Substitutions in a minibinder against PLASTID REDOX INSENSITIVE 2

An arginine projects from a helix of the target, chloroplastic PLASTID REDOX INSENSITIVE 2 from flowering plants (Mesangiospermae), at a site that combines basic side chains with a largely nonpolar loop. A 68-residue minibinder was varied against this site. All structures, and all gains, losses and ties in binding, were computed rather than measured.

Target sequence: MPVLKAGLCCVTWISQETERFRSHLLTKLSKKDLFGDSIDEVVGICTEIFSTFLHSEYGGPGTLLVIPFIDMADTINERGLPGGPQAARTAVKWAQRHVDKDWKEWNGEDSS

Starting binder: SNHMRIEKDSLRQLLAILRSQAAKGWRLIRMRVEPFDRDYKVIFDYIRISSKGIEFKTLRMMLLVEDQ

Structure prediction before any mutation:
Amino acid sequence: MPVLKAGLCCVTWISQETERFRSHLLTKLSKKDLFGDSIDEVVGICTEIFSTFLHSEYGGPGTLLVIPFIDMADTINERGLPGGPQAARTAVKWAQRHVDKDWKEWNGEDSS
Amino acid sequence: SNHMRIEKDSLRQLLAILRSQAAKGWRLIRMRVEPFDRDYKVIFDYIRISSKGIEFKTLRMMLLVEDQ
Repeated sequence: MPVLKAGLCCVTWISQETERFRSHLLTKLSKKDLFGDSIDEVVGICTEIFSTFLHSEYGGPGTLLVIPFIDMADTINERGLPGGPQAARTAVKWAQRHVDKDWKEWNGEDSS
Repeated sequence: SNHMRIEKDSLRQLLAILRSQAAKGWRLIRMRVEPFDRDYKVIFDYIRISSKGIEFKTLRMMLLVEDQ
């Protein structure tokens, strides 16, 4: 029972962080005249890879790997969609600035 | 003069990857830097020797050039 709140908090944080990532990426990429009608699919690919990384690989501050961001670019390209490197660059910039900080704040490690 | 500078967050993450992988017992065999659009990618080749045998893995990260 007590572990459920901690475990639920981790799943909830991943869901919230994934939505923050999706919203940011959509906003930034919408300003680029590069994606056209493909933008939702590009954002979807990036978001799914990001969510999977948070569930399976992320272990807190200092463990953010950029492997998923190269995978984002590769997957976008493999599907014949535009802007893989540009989407990946946008994704990694946000993640490097926010993921560890957001995790710390969620777990009560912030500098209140 | 410094038209091409690497973002500090990318350098910090490079160092964090090196420390994290070493702490998990991975030994870096080779690190390569290659162009990737306007940025770079870094390829890390690792080996880990344990009672279960020899493991290999490759990690890749983006190394971002600062915007002008």

At the start, binder Glu7, Asp39 and Asp67 formed salt bridges with that arginine, Arg89, while the binder's first helix and third strand lay along target Leu64 to Ile70. Each design was made from the best one so far, the working design, and compared with it. Substitutions were carried forward only where stated.

Ser20Leu changed a first-helix serine that had no stable contact with the target. Carrying it, the binder was predicted to bind more strongly than the starting design. The leucine grazed target Leu64, perhaps adding a little nonpolar cover to the loop, and it may also have favored the helix. Ser20Leu was kept.

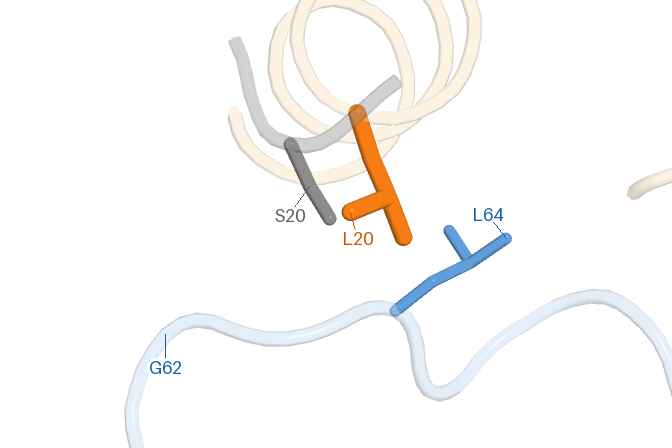
Ser20Leu near target Gly62 and Leu64, with the old side chain gray, the new one orange and the target's residues blue. These views use one predicted model apiece and draw its polar contacts as dashes; some don't hold up in repeat predictions, and the text doesn't count them.

Gln13Leu replaced a first-helix glutamine that rested on target Val66. With it, predicted binding held steady. The leucine met target Leu65 instead, and binder Arg12 gained a salt bridge to target Asp100, apparently an even trade.

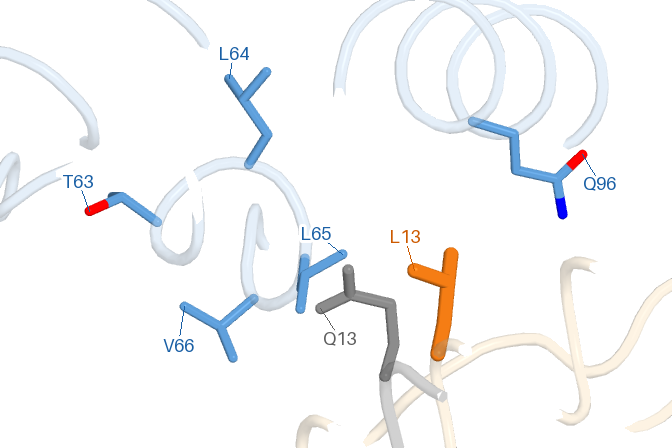
Gln13Leu beside target Leu64, Leu65, Val66 and Gln96.

Leu59Val shortened a third-strand side chain that lay against target Ile67. Here the substitution lowered modelled binding. Valine made no lasting contact, probably because it could not reach the nonpolar surface.

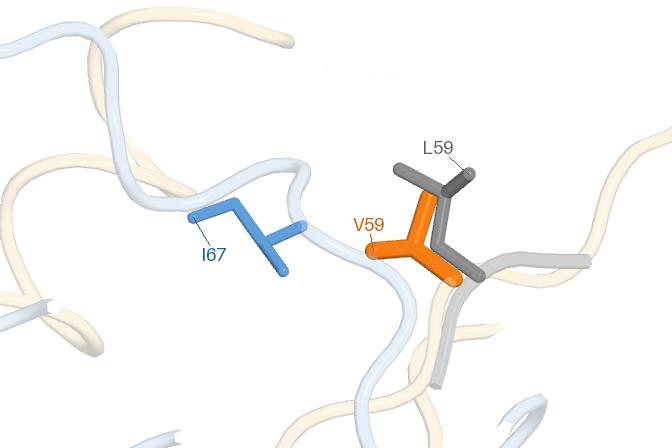
Leu59Val beside target Ile67.

Ala16Tyr enlarged a first-helix residue that only brushed target Gly62. The computed interaction matched that of the working design. The ring settled on that glycine, and binder Ser10 and the Arg60 backbone gained hydrogen bonds to target Gln96 and Val66, respectively. The contacts did not explain why these additions brought no benefit.

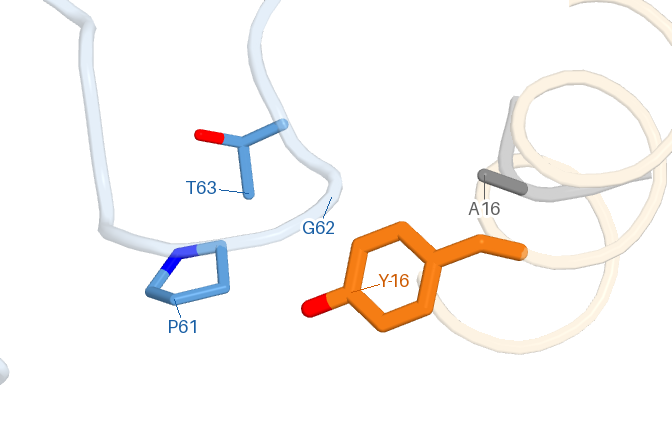
Ala16Tyr beside target Pro61, Gly62 and Thr63.

Asp39Glu/Met62Arg altered the second-strand aspartate paired with target Arg89 and a third-strand methionine lying among target Phe69, Ile70, Ala88 and Arg89. With both, predicted binding weakened sharply. The binder could no longer be placed reliably. A positive charge in a nonpolar patch beside target Arg89 was a plausible cause, but the longer acid could also have contributed.

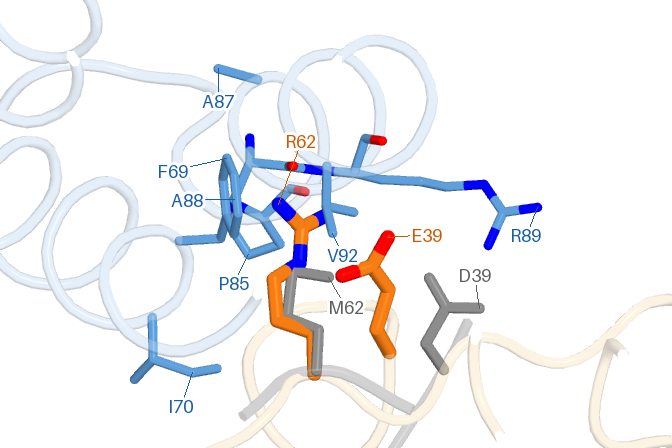
Asp39Glu/Met62Arg laid onto the earlier design's pose, with target Phe69, Ile70, Ala88 and Arg89.

Ile17Tyr put a ring on the first helix where isoleucine touched target Leu64. Here the substitution greatly lowered expected binding. Tyrosine lay on target Leu65, and the helix gained hydrogen bonds, but binder Phe36 lost target Pro85 and binder Arg60 lost target Ile70 and Asp71. Accommodating the ring may have cost the strands their fit.

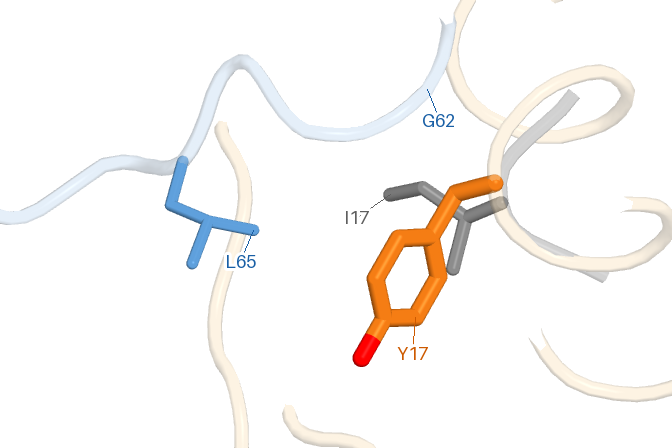
Ile17Tyr near target Gly62 and Leu65, with the old binder laid onto the new pose.

Asp37Gly/Met61Phe changed a loop aspartate that touched target Pro85 and hydrogen-bonded to target Gln86, plus a third-strand methionine on target Val66. Carrying the pair, the binder formed a far weaker modelled interaction. Glycine lost the hydrogen bond and scarcely reached the proline, while phenylalanine stayed on the valine. Either a looser loop or the rigid ring could have been responsible.

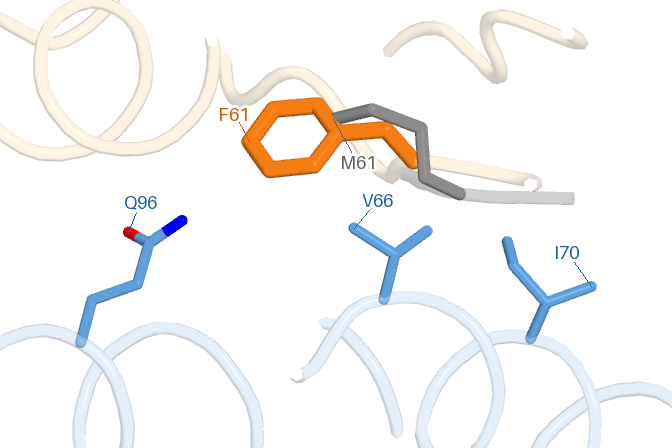
Met61Phe with target Val66, Ile70 and Gln96.

Leu64Glu replaced a binder loop leucine that sat against target Val92 and Lys93. With it, predicted binding weakened. Glutamate kept the valine contact and hydrogen-bonded to target Gln96 but left the lysine, and binder Glu7 lost its salt bridge to target Arg89. Despite the basic surroundings, this spot seemed to prefer nonpolar packing.

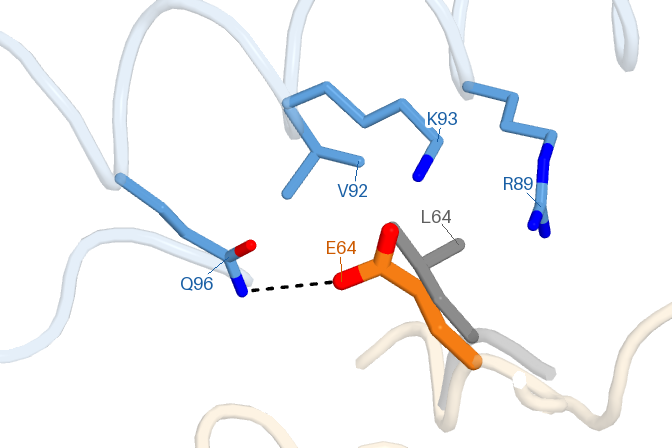
Binder Leu64Glu among target Arg89, Val92, Lys93 and Gln96.

Gln13Arg lengthened and charged the helix residue resting on target Val66. Here computed binding stayed about level. Arginine retained that contact and added packing and a hydrogen bond with target Gln96, gains possibly offset by the cost of ordering a long side chain.

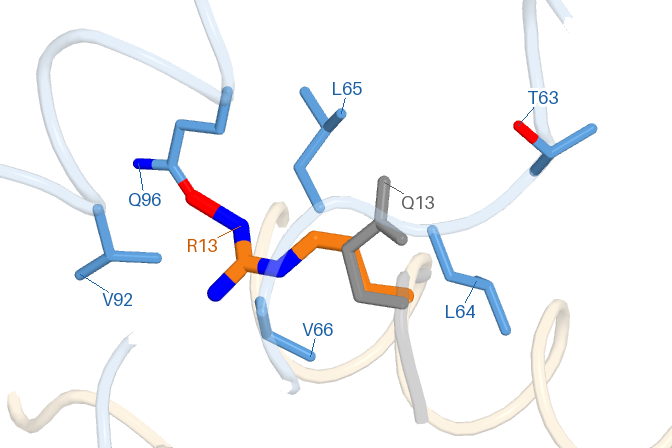
Gln13Arg with target Val66, Val92 and Gln96.

Ile17Trp/Met61Phe introduced rings at the helix and strand positions touching target Leu64 and Val66, respectively. The predicted interaction was weaker than that of the working design. Tryptophan lay across target Leu65 and Ile67, and phenylalanine only skimmed the latter. Rings at both positions had appeared in earlier losses, so neither could be singled out.

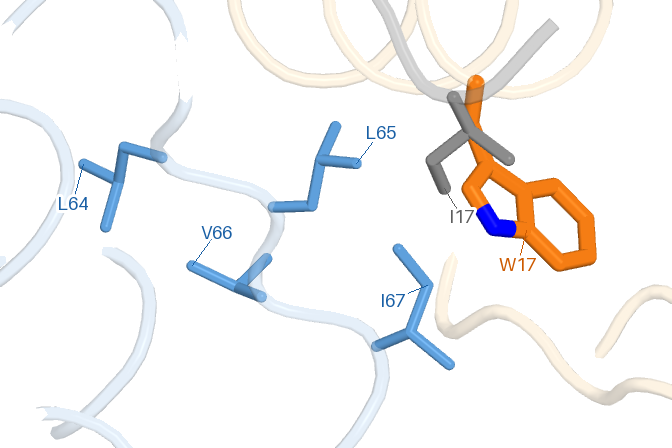
Ile17Trp beside target Leu64, Leu65, Val66 and Ile67.

Ile43Ser/Ser51Lys changed a second-strand residue and a loop residue, neither in regular contact with the target. With the pair, predicted binding improved. The new residues made no steady contact either, but the binder shifted. Its Asp9, Ser10 and Gln13 gained contacts with target Arg97, Gln96 and Leu64, respectively, while its Glu7 left target Arg89 and its Phe36 left target Ala73 and Pro85. The benefit was presumably indirect and could not be assigned to either substitution. Both were kept.

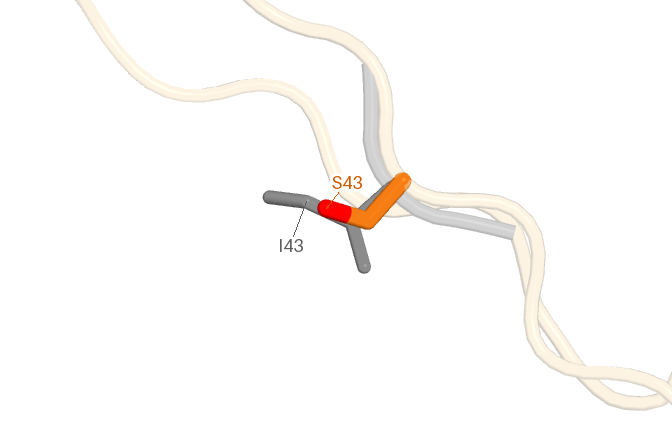
Ile43Ser with the old binder laid onto the new pose and no target residue close enough to draw.

Phe36Ile/Leu64Pro replaced the first-strand ring on target Ile70 and the loop leucine on target Val92 and Lys93. Here the substitutions lowered modelled binding steeply. Proline kept the leucine's partners, but isoleucine moved to target Pro85, and the shifted first helix lost contacts with target Gly62, Arg97 and Asp100. The missing ring or proline's restricted backbone might have unsettled the pose.

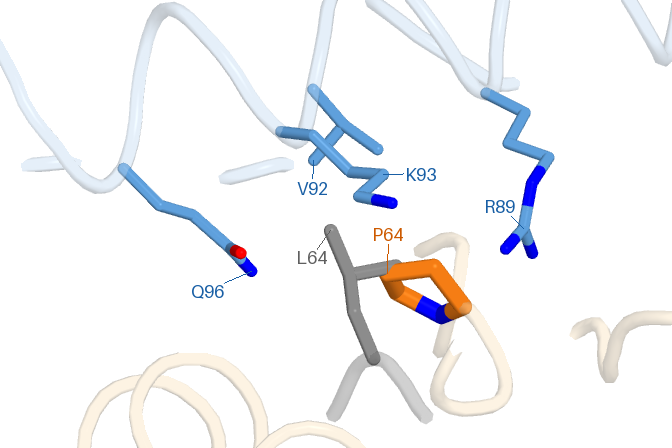
Binder Leu64Pro among target Arg89, Val92, Lys93 and Gln96.

Gln13Glu/Ala16Tyr changed two helix residues: the glutamine now touched target Leu64 and Gln96 and hydrogen-bonded to target Asp100, and the alanine sat on target Pro61. Carrying both, the binder was predicted to bind far more weakly. The pose moved, leaving glutamate with only glancing contacts, while tyrosine met target Leu65 and Gly62 and hydrogen-bonded to the glycine's backbone. Repulsion from target Asp100 and crowding at the loop were both plausible.

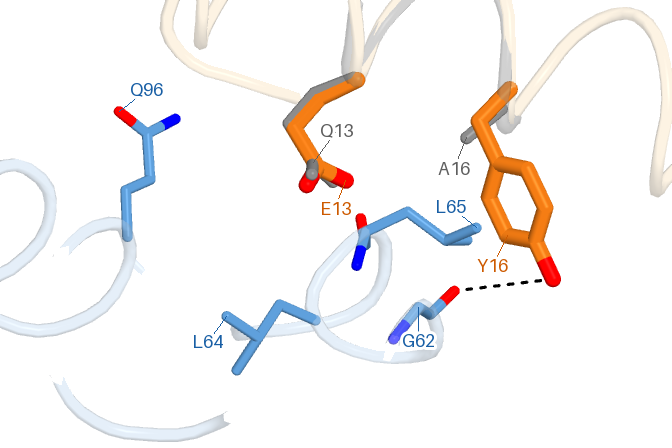
Gln13Glu/Ala16Tyr near target Gly62, Leu64, Leu65 and Gln96, with the old binder laid onto the new pose.

Gln13Met removed the amide that bonded to target Asp100. With it, computed binding weakened. Methionine lay against target Leu65 and Val99 in a shifted pose, and binder Asp39 lost its packing against target Arg89. Leucine and arginine had been tolerated before the glutamine reached target Asp100, which suggested that the amide mattered once that hydrogen bond existed.

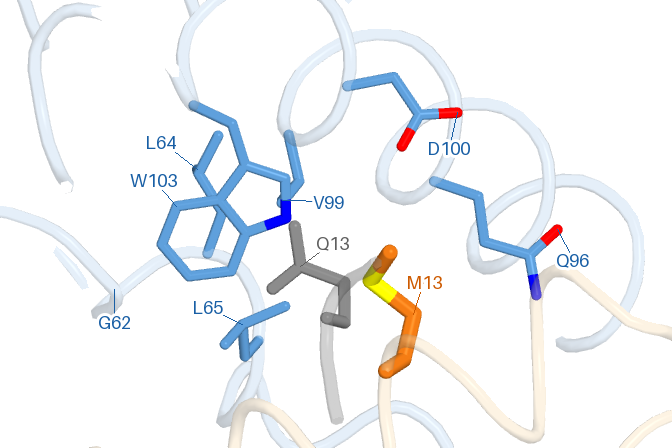
Gln13Met with target Leu65, Gln96, Val99 and Asp100.

Ala16Tyr was tried alone again, now that the alanine rested on target Pro61. Here it lowered predicted binding greatly. Tyrosine took up target Gly62, which binder Ile17 and Leu20 both lost, and binder Phe36 left target Ile70. A ring that had been neutral earlier apparently no longer fitted between the reseated helix and the loop.

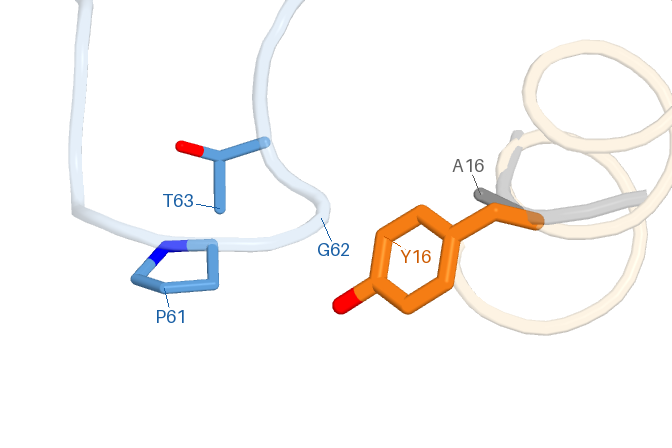
Ala16Tyr beside target Pro61, Gly62 and Thr63, with the old binder laid onto the new pose.

Gln13Asp/Arg60Tyr changed the partner of target Asp100 and a third-strand arginine that met target Val66 through packing and a backbone hydrogen bond. The resulting modelled interaction was far weaker than that of the working design. Aspartate bonded to target Gln96, while tyrosine touched target Ile70 and paired its backbone with target Ile67. The binder shifted off target Gly62. An acid near target Asp100 was again suspect, though its effect was not isolated.

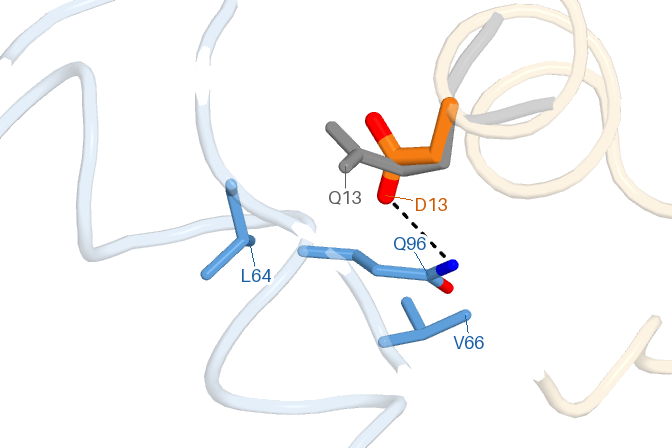
Gln13Asp near target Leu64, Val66 and Gln96, with the old binder laid onto the new pose.

Leu20Ser/Phe44Met reverted the helix leucine on target Gly62 and replaced a second-strand phenylalanine with no persistent target contact. With both, expected binding fell sharply. Serine still touched the glycine and methionine stayed off the interface, so the contacts did not explain the loss. Leucine's earlier advantage was probably surrendered, and the ring may have supported the binder's fold.

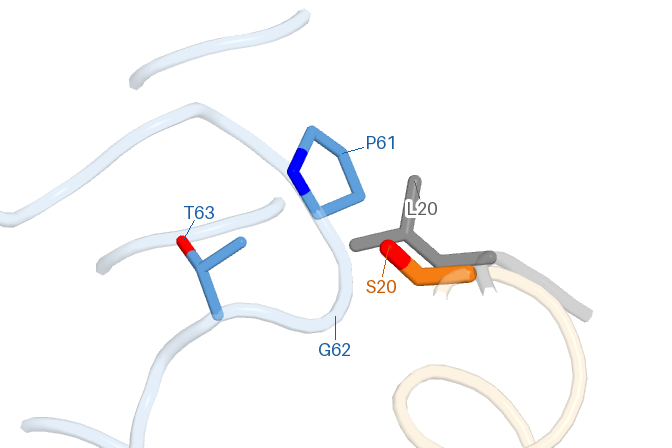
Leu20Ser beside target Pro61, Gly62 and Thr63.

Leu59Glu charged the third-strand position that now lay on target Leu65. Here predicted binding dropped steeply. Glutamate lay against target Ile67, the pose shifted, and binder Gln13 lost target Leu64 and Asp100. Together with the valine result, this suggested a need for both reach and nonpolar character.

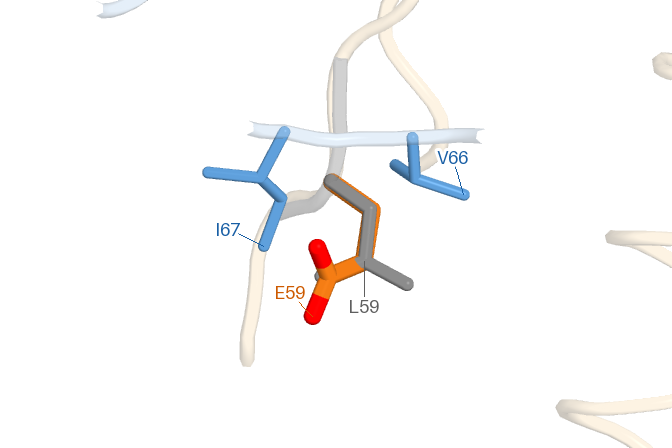
Leu59Glu near target Val66 and Ile67, with the old binder laid onto the new pose.

Lys41Met replaced a second-strand lysine that just grazed target Val66. Carrying it, the binder formed a stronger predicted interaction than the working design did. Methionine packed against that valine, probably because an uncharged chain of similar length suited the nonpolar surface. Lys41Met was kept.

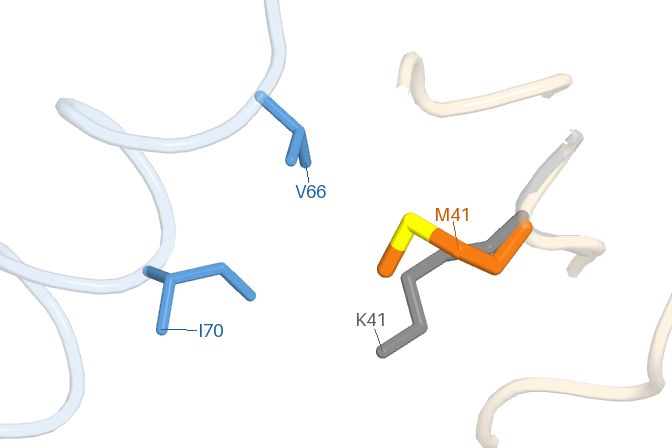
Lys41Met beside target Val66 and Ile70.

The best design overall was Ser20Leu/Lys41Met/Ile43Ser/Ser51Lys. Its interface was modelled with confidence, and its predicted binding was far better than at the start.

Final binder: SNHMRIEKDSLRQLLAILRLQAAKGWRLIRMRVEPFDRDYMVSFDYIRISKKGIEFKTLRMMLLVEDQ

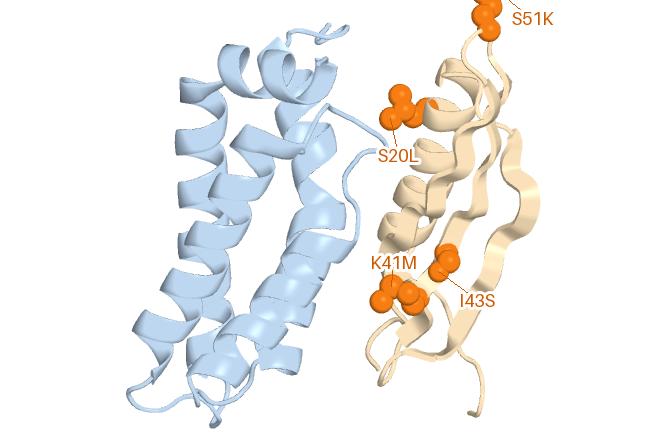
The whole final complex, with the target pale blue, the binder pale orange and the side chains that differ from the start as orange spheres.

Along the target's nonpolar stretch, the predictions favored nonpolar, nonaromatic side chains: binder Leu20 on target Gly62, binder Ile17 and Leu59 on target Leu65, and binder Met41 and Met62 on target Val66, beside the backbone pairing made by binder Arg60. In the final pose they also favored a small residue at binder position 16, against target Pro61, and glutamine at binder position 13, bonded to target Asp100. On the target's basic helix, binder Leu64 covered target Val92, while binder Glu7, Asp9, Asp39 and Asp67 made salt bridges among target Arg89, Lys93 and Arg97, although none of these acids was tested alone.

The predictions disfavored glutamate at binder positions 59 and 64, a shorter chain at 59, a large ring at 17 and, in the final pose, tyrosine at 16. Acids at 13, phenylalanine at 61 and arginine at 62 were less certain liabilities, having appeared only in paired substitutions. Positions outside the interface also mattered, so these preferences are best read with the binder's predicted pose in mind.